# Side-chain replacements in a nanobody against an LprI-like protein

The target was a lysozyme inhibitor LprI-like N-terminal domain-containing protein from Pseudomonadota, possibly a single domain of it. The site combined helices and loops, with exposed hydrophobic side chains among many acidic ones. The binder was a 126-residue nanobody.

Target sequence: MLAMSCHAETDCEFPEEMCTAQAAFDLADTEMAETLDAVQTKIANNGFEDFMVEPADIAESLELGQSAWTNYRDEHCTAVFRLMSGGTSRHVDELDCMTELTEARTVQLRELYDVAP

Starting nanobody: QVQLQESGGGLVQAGGSLRLSCAASERIDDISFIGWFRQGPGKEREFAAAIDLKHNYPYYADSVKGRFTISRDNDKNTVYLQMNSLKPDDTAVYYCAAFGLGPSGSGSPGKSEYYWGQGTQVTVSS

Here is the predicted structure of the unmutated complex.
Amino acid sequence: MLAMSCHAETDCEFPEEMCTAQAAFDLADTEMAETLDAVQTKIANNGFEDFMVEPADIAESLELGQSAWTNYRDEHCTAVFRLMSGGTSRHVDELDCMTELTEARTVQLRELYDVAP
Amino acid sequence: QVQLQESGGGLVQAGGSLRLSCAASERIDDISFIGWFRQGPGKEREFAAAIDLKHNYPYYADSVKGRFTISRDNDKNTVYLQMNSLKPDDTAVYYCAAFGLGPSGSGSPGKSEYYWGQGTQVTVSS
């Protein structure tokens, strides 16, 4: 008998503080993903034509900048985990770090590319 | 498709020991935790222990700290739960679970994903 793969997006059976932190990060990550989609759409609609720059060059800068930022976020928040005391609070502290940096990134993307919330 | 296979359950006297194993059928790139939940008679399923795969760091419920030890194989998605000083209150179906808690950061912005095994019975007689 095959063991089933189960997706339980809304059910979190870990201790409540870990579940709360995960939900906050998931929301921030979703908002950033939506913002990235908005930037990509603006590029596709020639939304930067007044800057006399090729859309492909804008897309390249977005991709490379986001990749570099993702690496920075992951390493910085790993350091947060390593510098915290033990217990489940370490995981929560790492997630809080990820959330704060991701929320700040969304603001940066909205400002740089002039896209609405 | 990921499958989790538990083994090692059984009947043991109070004070005894058992070792549970959980093997995943394939590598799961977005998994941040593998661990164990348990459901005793007439109770809701509760967290027992899990290991953070990124940091190789264990977490335990208060009810099992000091008696249970979670560990994993260096090169595989396999975890072990060493259960010592077992009490009748530890009687439960033990479910292995693999979770995408934490950042899914390396390539898939994401959702938490949960994979559950079928469970293995642990019975501790007084």

All structures, and every gain or loss in binding, were computed rather than measured. Numbering is sequential along each chain and follows no antibody scheme.

Initially, nanobody Phe33, Phe37, Phe47, Phe99 and Leu101 surrounded target Phe14, while framework Arg45 formed a salt bridge with target Glu13. The nanobody's CDR2 loop covered a second patch around target Phe81 and Glu94. Each step began from the best design so far, the working design.

## Step 1: p.Tyr57Phe/p.Gly102Leu

Tyr57 in CDR2 lay against target Phe81 and Arg90 and hydrogen-bonded to the target's Gly87 backbone. In CDR3, the Gly102 backbone bonded to target Gln22. The pair tended to leave predicted binding alone and was dropped. Phe57 kept the packing, but both hydrogen bonds disappeared. A new bond from nanobody Ser112 to target Asp26 in the shifted pose may have compensated.

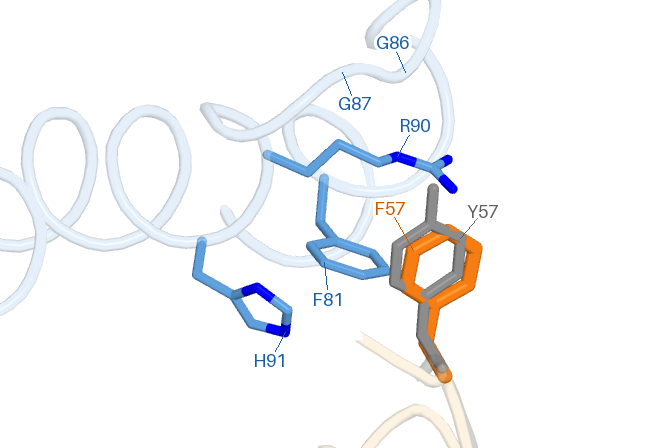
The p.Tyr57Phe replacement, old side chain gray and new orange, with target residues including Phe81, Gly87 and Arg90 in blue. Throughout, dashed lines are the polar contacts of just the one model drawn; the text counts only contacts that most of the models share.

## Step 2: p.Gly102Asn/p.Gly110Arg

These CDR3 glycines made backbone hydrogen bonds to target Gln22 and Asp29, respectively. The computed verdict was essentially unchanged binding, so the working design stayed. The variant could not be placed reliably, leaving open whether the arginine found an acidic partner.

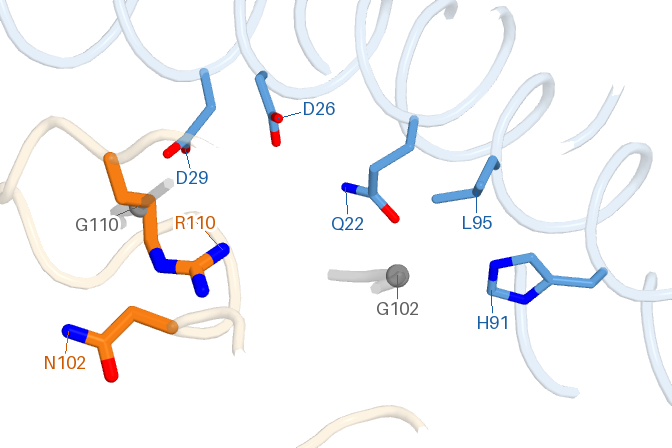
The p.Gly102Asn/p.Gly110Arg pair with target Gln22, Asp26 and Asp29.

## Step 3: p.Gly110Asp

Here CDR3 Gly110, the backbone partner of target Asp29, was replaced alone. The calculation gave weaker binding, and glycine was retained. No dependable pose emerged, but repulsion between carboxylates would fit both this loss and the apparent tolerance of arginine.

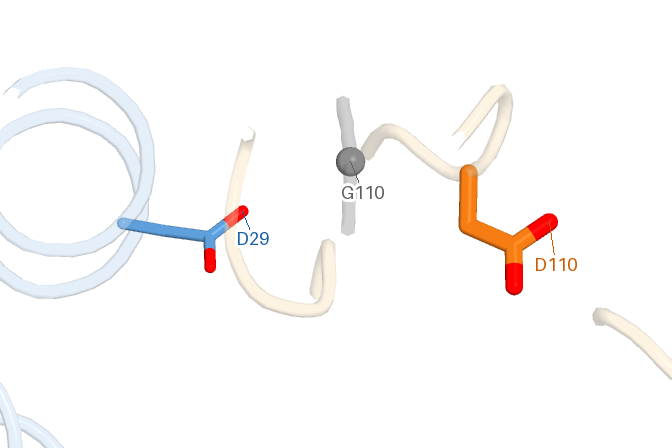
The p.Gly110Asp variant laid onto the earlier pose, with target Asp29.

## Step 4: p.Gly105Asp

Gly105 in CDR3 only grazed target Thr70. With p.Gly105Asp, predicted binding held steady, and the replacement was set aside. The pose was uncertain, though so peripheral a position may have had little to contribute.

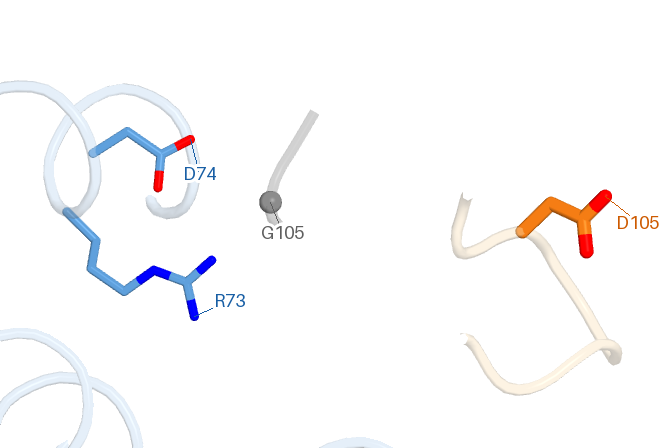
The p.Gly105Asp variant laid onto the earlier pose, with target Arg73 and Asp74.

## Step 5: p.Gly110Thr/p.Tyr114Phe

In CDR3, Gly110 bonded to target Asp29, while Tyr114 brushed target Asp11 and Cys12. Versus the working design, the pair was predicted to bind worse and was discarded. There was no trustworthy pose to interpret. A branched residue might have strained the loop, or the tyrosine hydroxyl might have mattered.

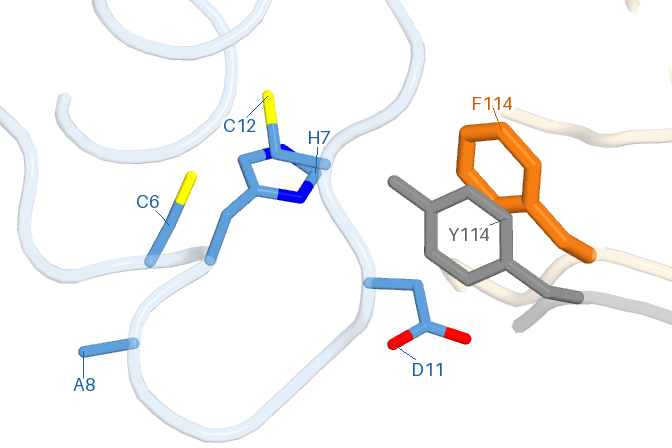
The p.Tyr114Phe replacement with target Ala8, Asp11 and Cys12.

## Step 6: p.Leu101Ile

Leu101 in CDR3 rested on target Phe14 and Gln22. Modelled affinity after p.Leu101Ile was about the same, so leucine stayed. The isomer preserved size and hydrophobicity, which may have sufficed, although its placement was unresolved.

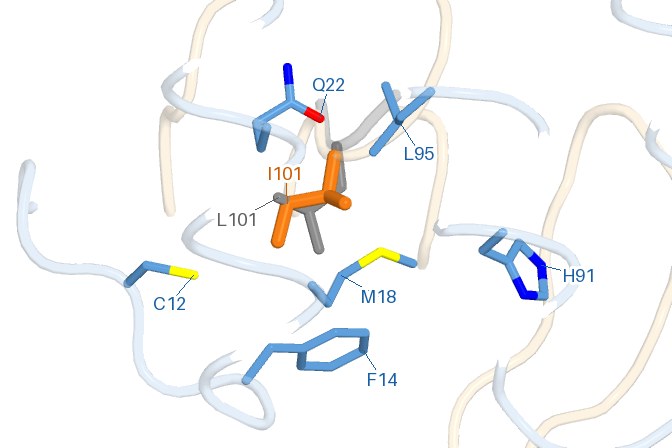
The p.Leu101Ile replacement with target Phe14, Met18 and Gln22.

## Step 7: p.Phe99Met

Phe99 in CDR3 sat against target Phe14. Methionine there improved predicted binding and entered the working design. Met99 kept that contact and also reached target Gln22. As the pose shifted, nanobody Ser112 hydrogen-bonded to target Asp26 and nanobody Tyr114 met target Thr10, although framework Phe47 left target Phe14. A flexible hydrophobic chain probably let CDR3 settle more closely than the rigid ring had.

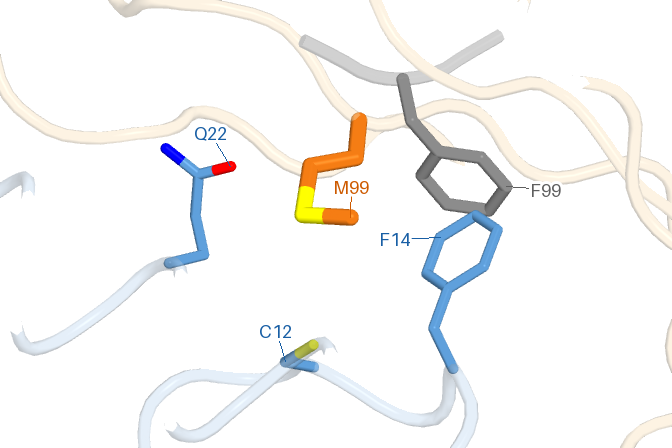
The p.Phe99Met replacement with target Cys12, Phe14 and Gln22.

## Step 8: p.Met99Arg/p.Gly102Ser

In CDR3, Met99 touched target Phe14 and Gln22, while Gly102 now had no lasting partner. The verdict was unchanged predicted binding, and neither replacement was kept. Arg99 still touched target Gln22 but exchanged target Phe14 for a salt bridge to target Asp26. Ser102 skimmed target Phe25 and Asp29. The charge pairing may merely have repaid the lost hydrophobic contact.

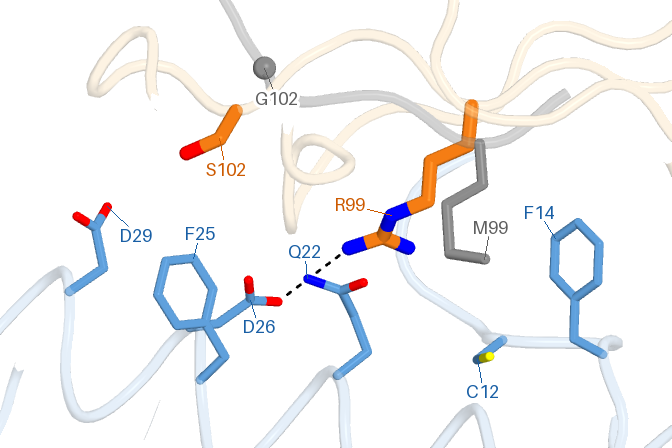
The p.Met99Arg/p.Gly102Ser pair with target Phe14, Gln22, Phe25, Asp26 and Asp29.

## Step 9: p.Tyr59Lys

Tyr59 in CDR2 made glancing contact with target Phe81, Thr88, Arg90 and His91. Binding was computed to be weaker, so tyrosine remained. Lys59 lay against target Pro15 and bonded to the target's Thr88 backbone, while nanobody Asp52 gained a bond to target His91. These gains did not explain the loss; partly burying a charge may have been costly.

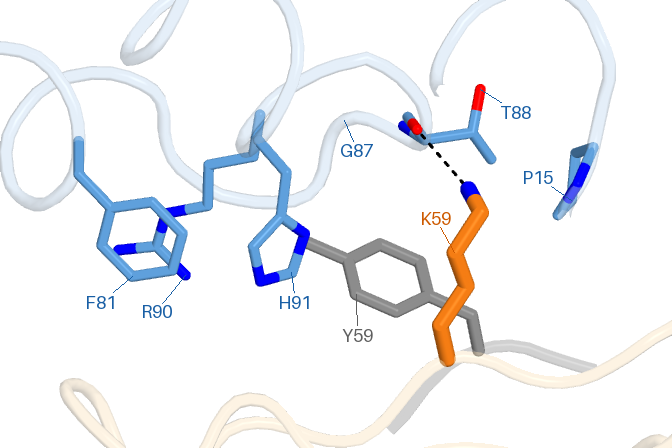
The p.Tyr59Lys replacement with target Pro15, Phe81, Thr88 and His91.

## Step 10: p.Gly107Val

Gly107 in CDR3 had no persistent contact with the target. With valine, modelled binding held level, and the working design stood. Val107 found no partner either, which probably explained the indifference, although the pose moved and nanobody Tyr57 reached target Gly86.

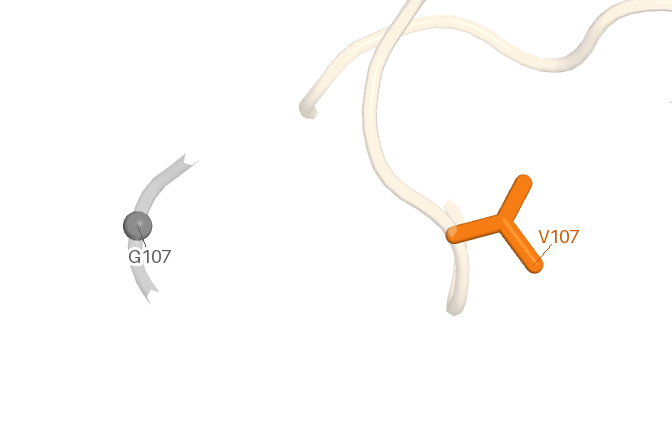
The p.Gly107Val replacement, with the old binder laid onto the new pose and no target residue near enough to draw.

## Step 11: p.Ser112Thr

Ser112 in CDR3 touched target Gln22 and hydrogen-bonded to target Asp26 through both backbone and side chain. Against the working design, the variant was predicted to bind better, and it was carried forward. Thr112 preserved those interactions and added a hydrogen bond to target Gln22. Nanobody Pro109 now met target Ala33, and the backbones of nanobody Gly110 and Tyr114 bonded to target Asp29 and Glu9, respectively. Threonine's branching plausibly steadied the loop while keeping the hydroxyl.

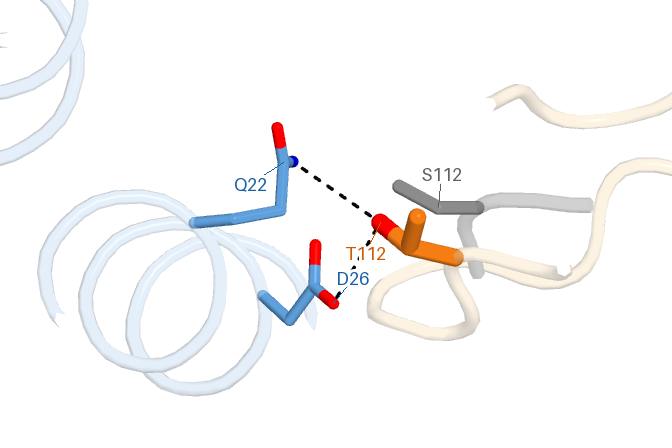
The p.Ser112Thr replacement with target Gln22 and Asp26.

## Step 12: p.His55Pro

His55 in CDR2 nestled against target Thr78, Phe81 and Glu94, hydrogen-bonding to the last. Predicted affinity after p.His55Pro was sharply reduced, and histidine stayed. Pro55 touched target Phe81 and Arg90 but could not donate that bond, and neighbouring Tyr57 lost its hold on target Phe81 and Gly87. Proline probably distorted CDR2 at a cost that new CDR1 contacts could not cover.

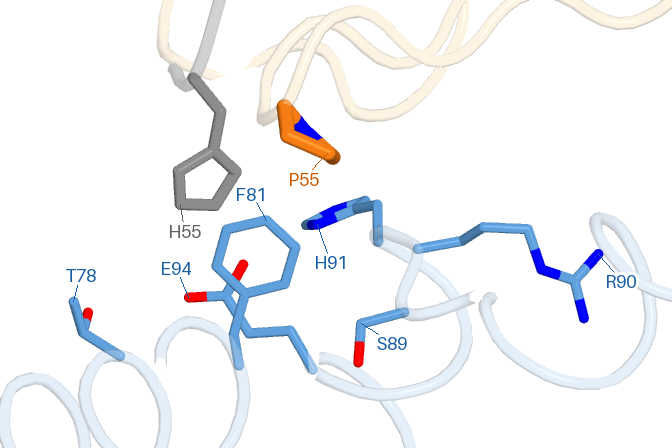
The p.His55Pro replacement with target Thr78, Phe81, Arg90 and Glu94.

## Step 13: p.Leu101Tyr/p.Ser108Thr

At this stage neither Leu101 nor Ser108 in CDR3 engaged the target consistently. The pair tended to leave computed binding where it was and was not adopted. Tyr101 only brushed target Gln22, Phe25 and Asp26, and Thr108 remained free, apparently adding too little to matter.

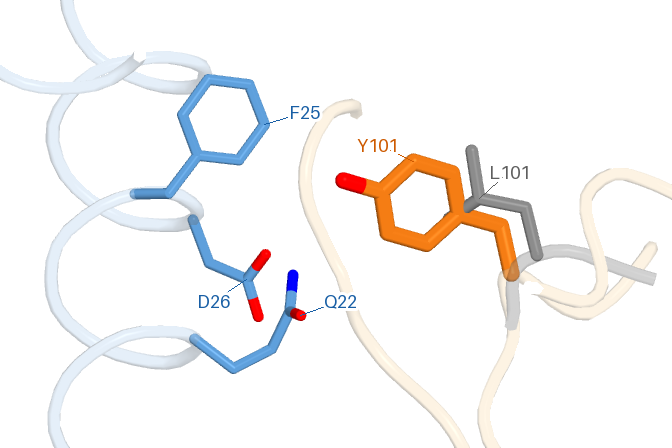
The p.Leu101Tyr replacement with target Gln22, Phe25 and Asp26.

## Step 14: p.Phe33Glu/p.Tyr114Phe

Phe33 in CDR1 pressed against target Phe14, Met18 and His91. Tyr114 in CDR3 lay along target Glu9 to Cys12 and Phe14, with a backbone bond to Glu9. The modelled verdict was greatly reduced binding, and the pair was rejected. Glu33 retained only target Phe14, and Phe114 only target Cys12 and Phe14. A carboxylate in a hydrophobic cluster was a likely culprit, but p.Tyr114Phe had also featured in the loss at step 5, so blame could not be assigned.

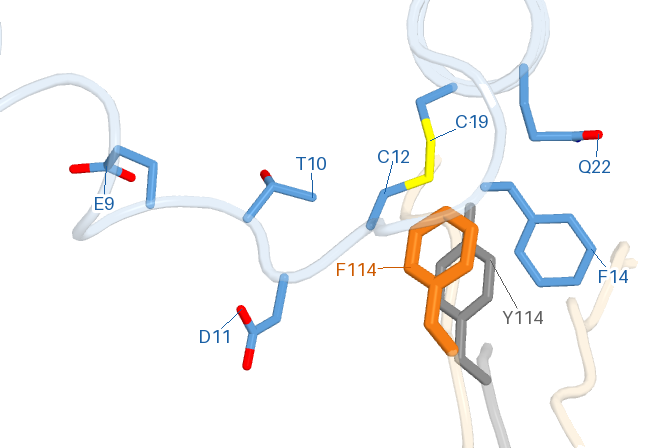
The p.Tyr114Phe replacement with target Glu9 to Cys12 and Phe14.

## Step 15: p.Gly100Lys/p.Leu101Tyr

Neither Gly100 nor Leu101 in CDR3 had a stable target partner. The calculation gave tighter binding, and both replacements joined the working design. Tyr101 settled against target Phe25, while Lys100 made no lasting contact. Since tyrosine had brought no gain in step 13, lysine may have helped position it or complemented the acidic surface, but neither was tested alone.

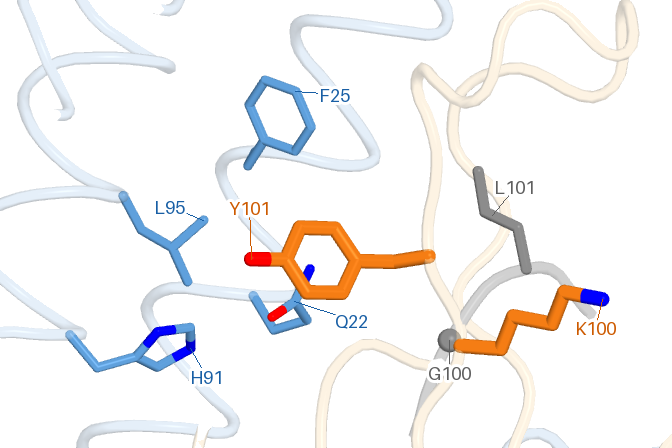
The p.Gly100Lys/p.Leu101Tyr pair with target Gln22, Phe25, His91 and Leu95.

## Step 16: p.Ser108Thr

Ser108 in CDR3 still lacked a regular partner. With p.Ser108Thr, expected binding held steady, and serine was kept. Thr108 just grazed target Ala33, suggesting a tolerant position at the rim.

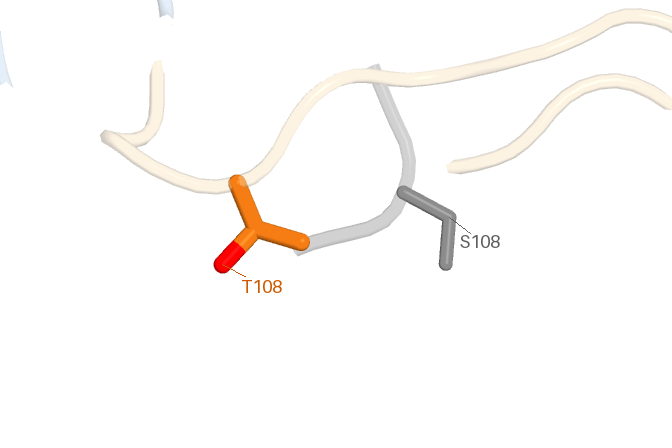
The p.Ser108Thr replacement, with the old binder laid onto the new pose and no target residue near enough to draw.

## The final design: p.Phe99Met/p.Gly100Lys/p.Leu101Tyr/p.Ser112Thr

The best design came from step 15. It was predicted to bind far better than the starting nanobody, with moderate confidence in its modelled interface.

Final nanobody: QVQLQESGGGLVQAGGSLRLSCAASERIDDISFIGWFRQGPGKEREFAAAIDLKHNYPYYADSVKGRFTISRDNDKNTVYLQMNSLKPDDTAVYYCAAMKYGPSGSGSPGKTEYYWGQGTQVTVSS

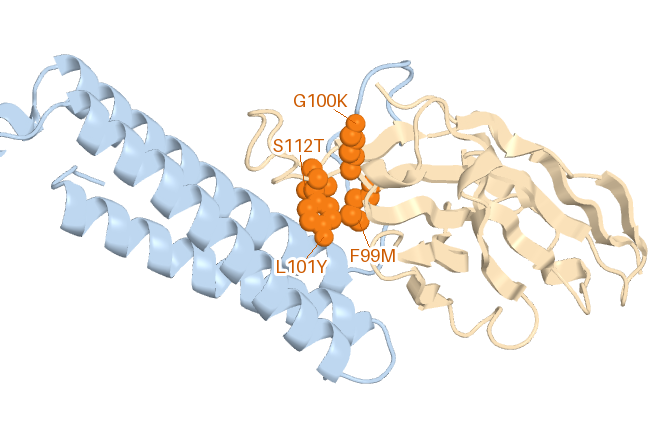
The whole final complex, target pale blue and binder pale orange, with side chains that differ from the start as orange spheres.

## What this target wants from a binder

The predictions favored a hydrophobic enclosure for target Phe14, including nanobody Phe33, Phe37, Tyr114 and a flexible Met99, with nanobody Arg45 pairing with target Glu13. In CDR2, the favored design kept Lys54 and the hydrogen-bonding His55 facing target Glu94, an aromatic ring at 57 against target Phe81, and tyrosine at 59. The gains all came from CDR3: a branched hydroxyl side chain at 112 for target Gln22 and Asp26, and Lys100 together with Tyr101, whose ring met target Phe25.

In the nanobody, the predictions argued against proline at 55, lysine at 59 and aspartate at 110, and against phenylalanine at 114 combined with either glutamate at 33 or threonine at 110. The replacements tried at 102, 105, 107 and 108 brought no evident benefit.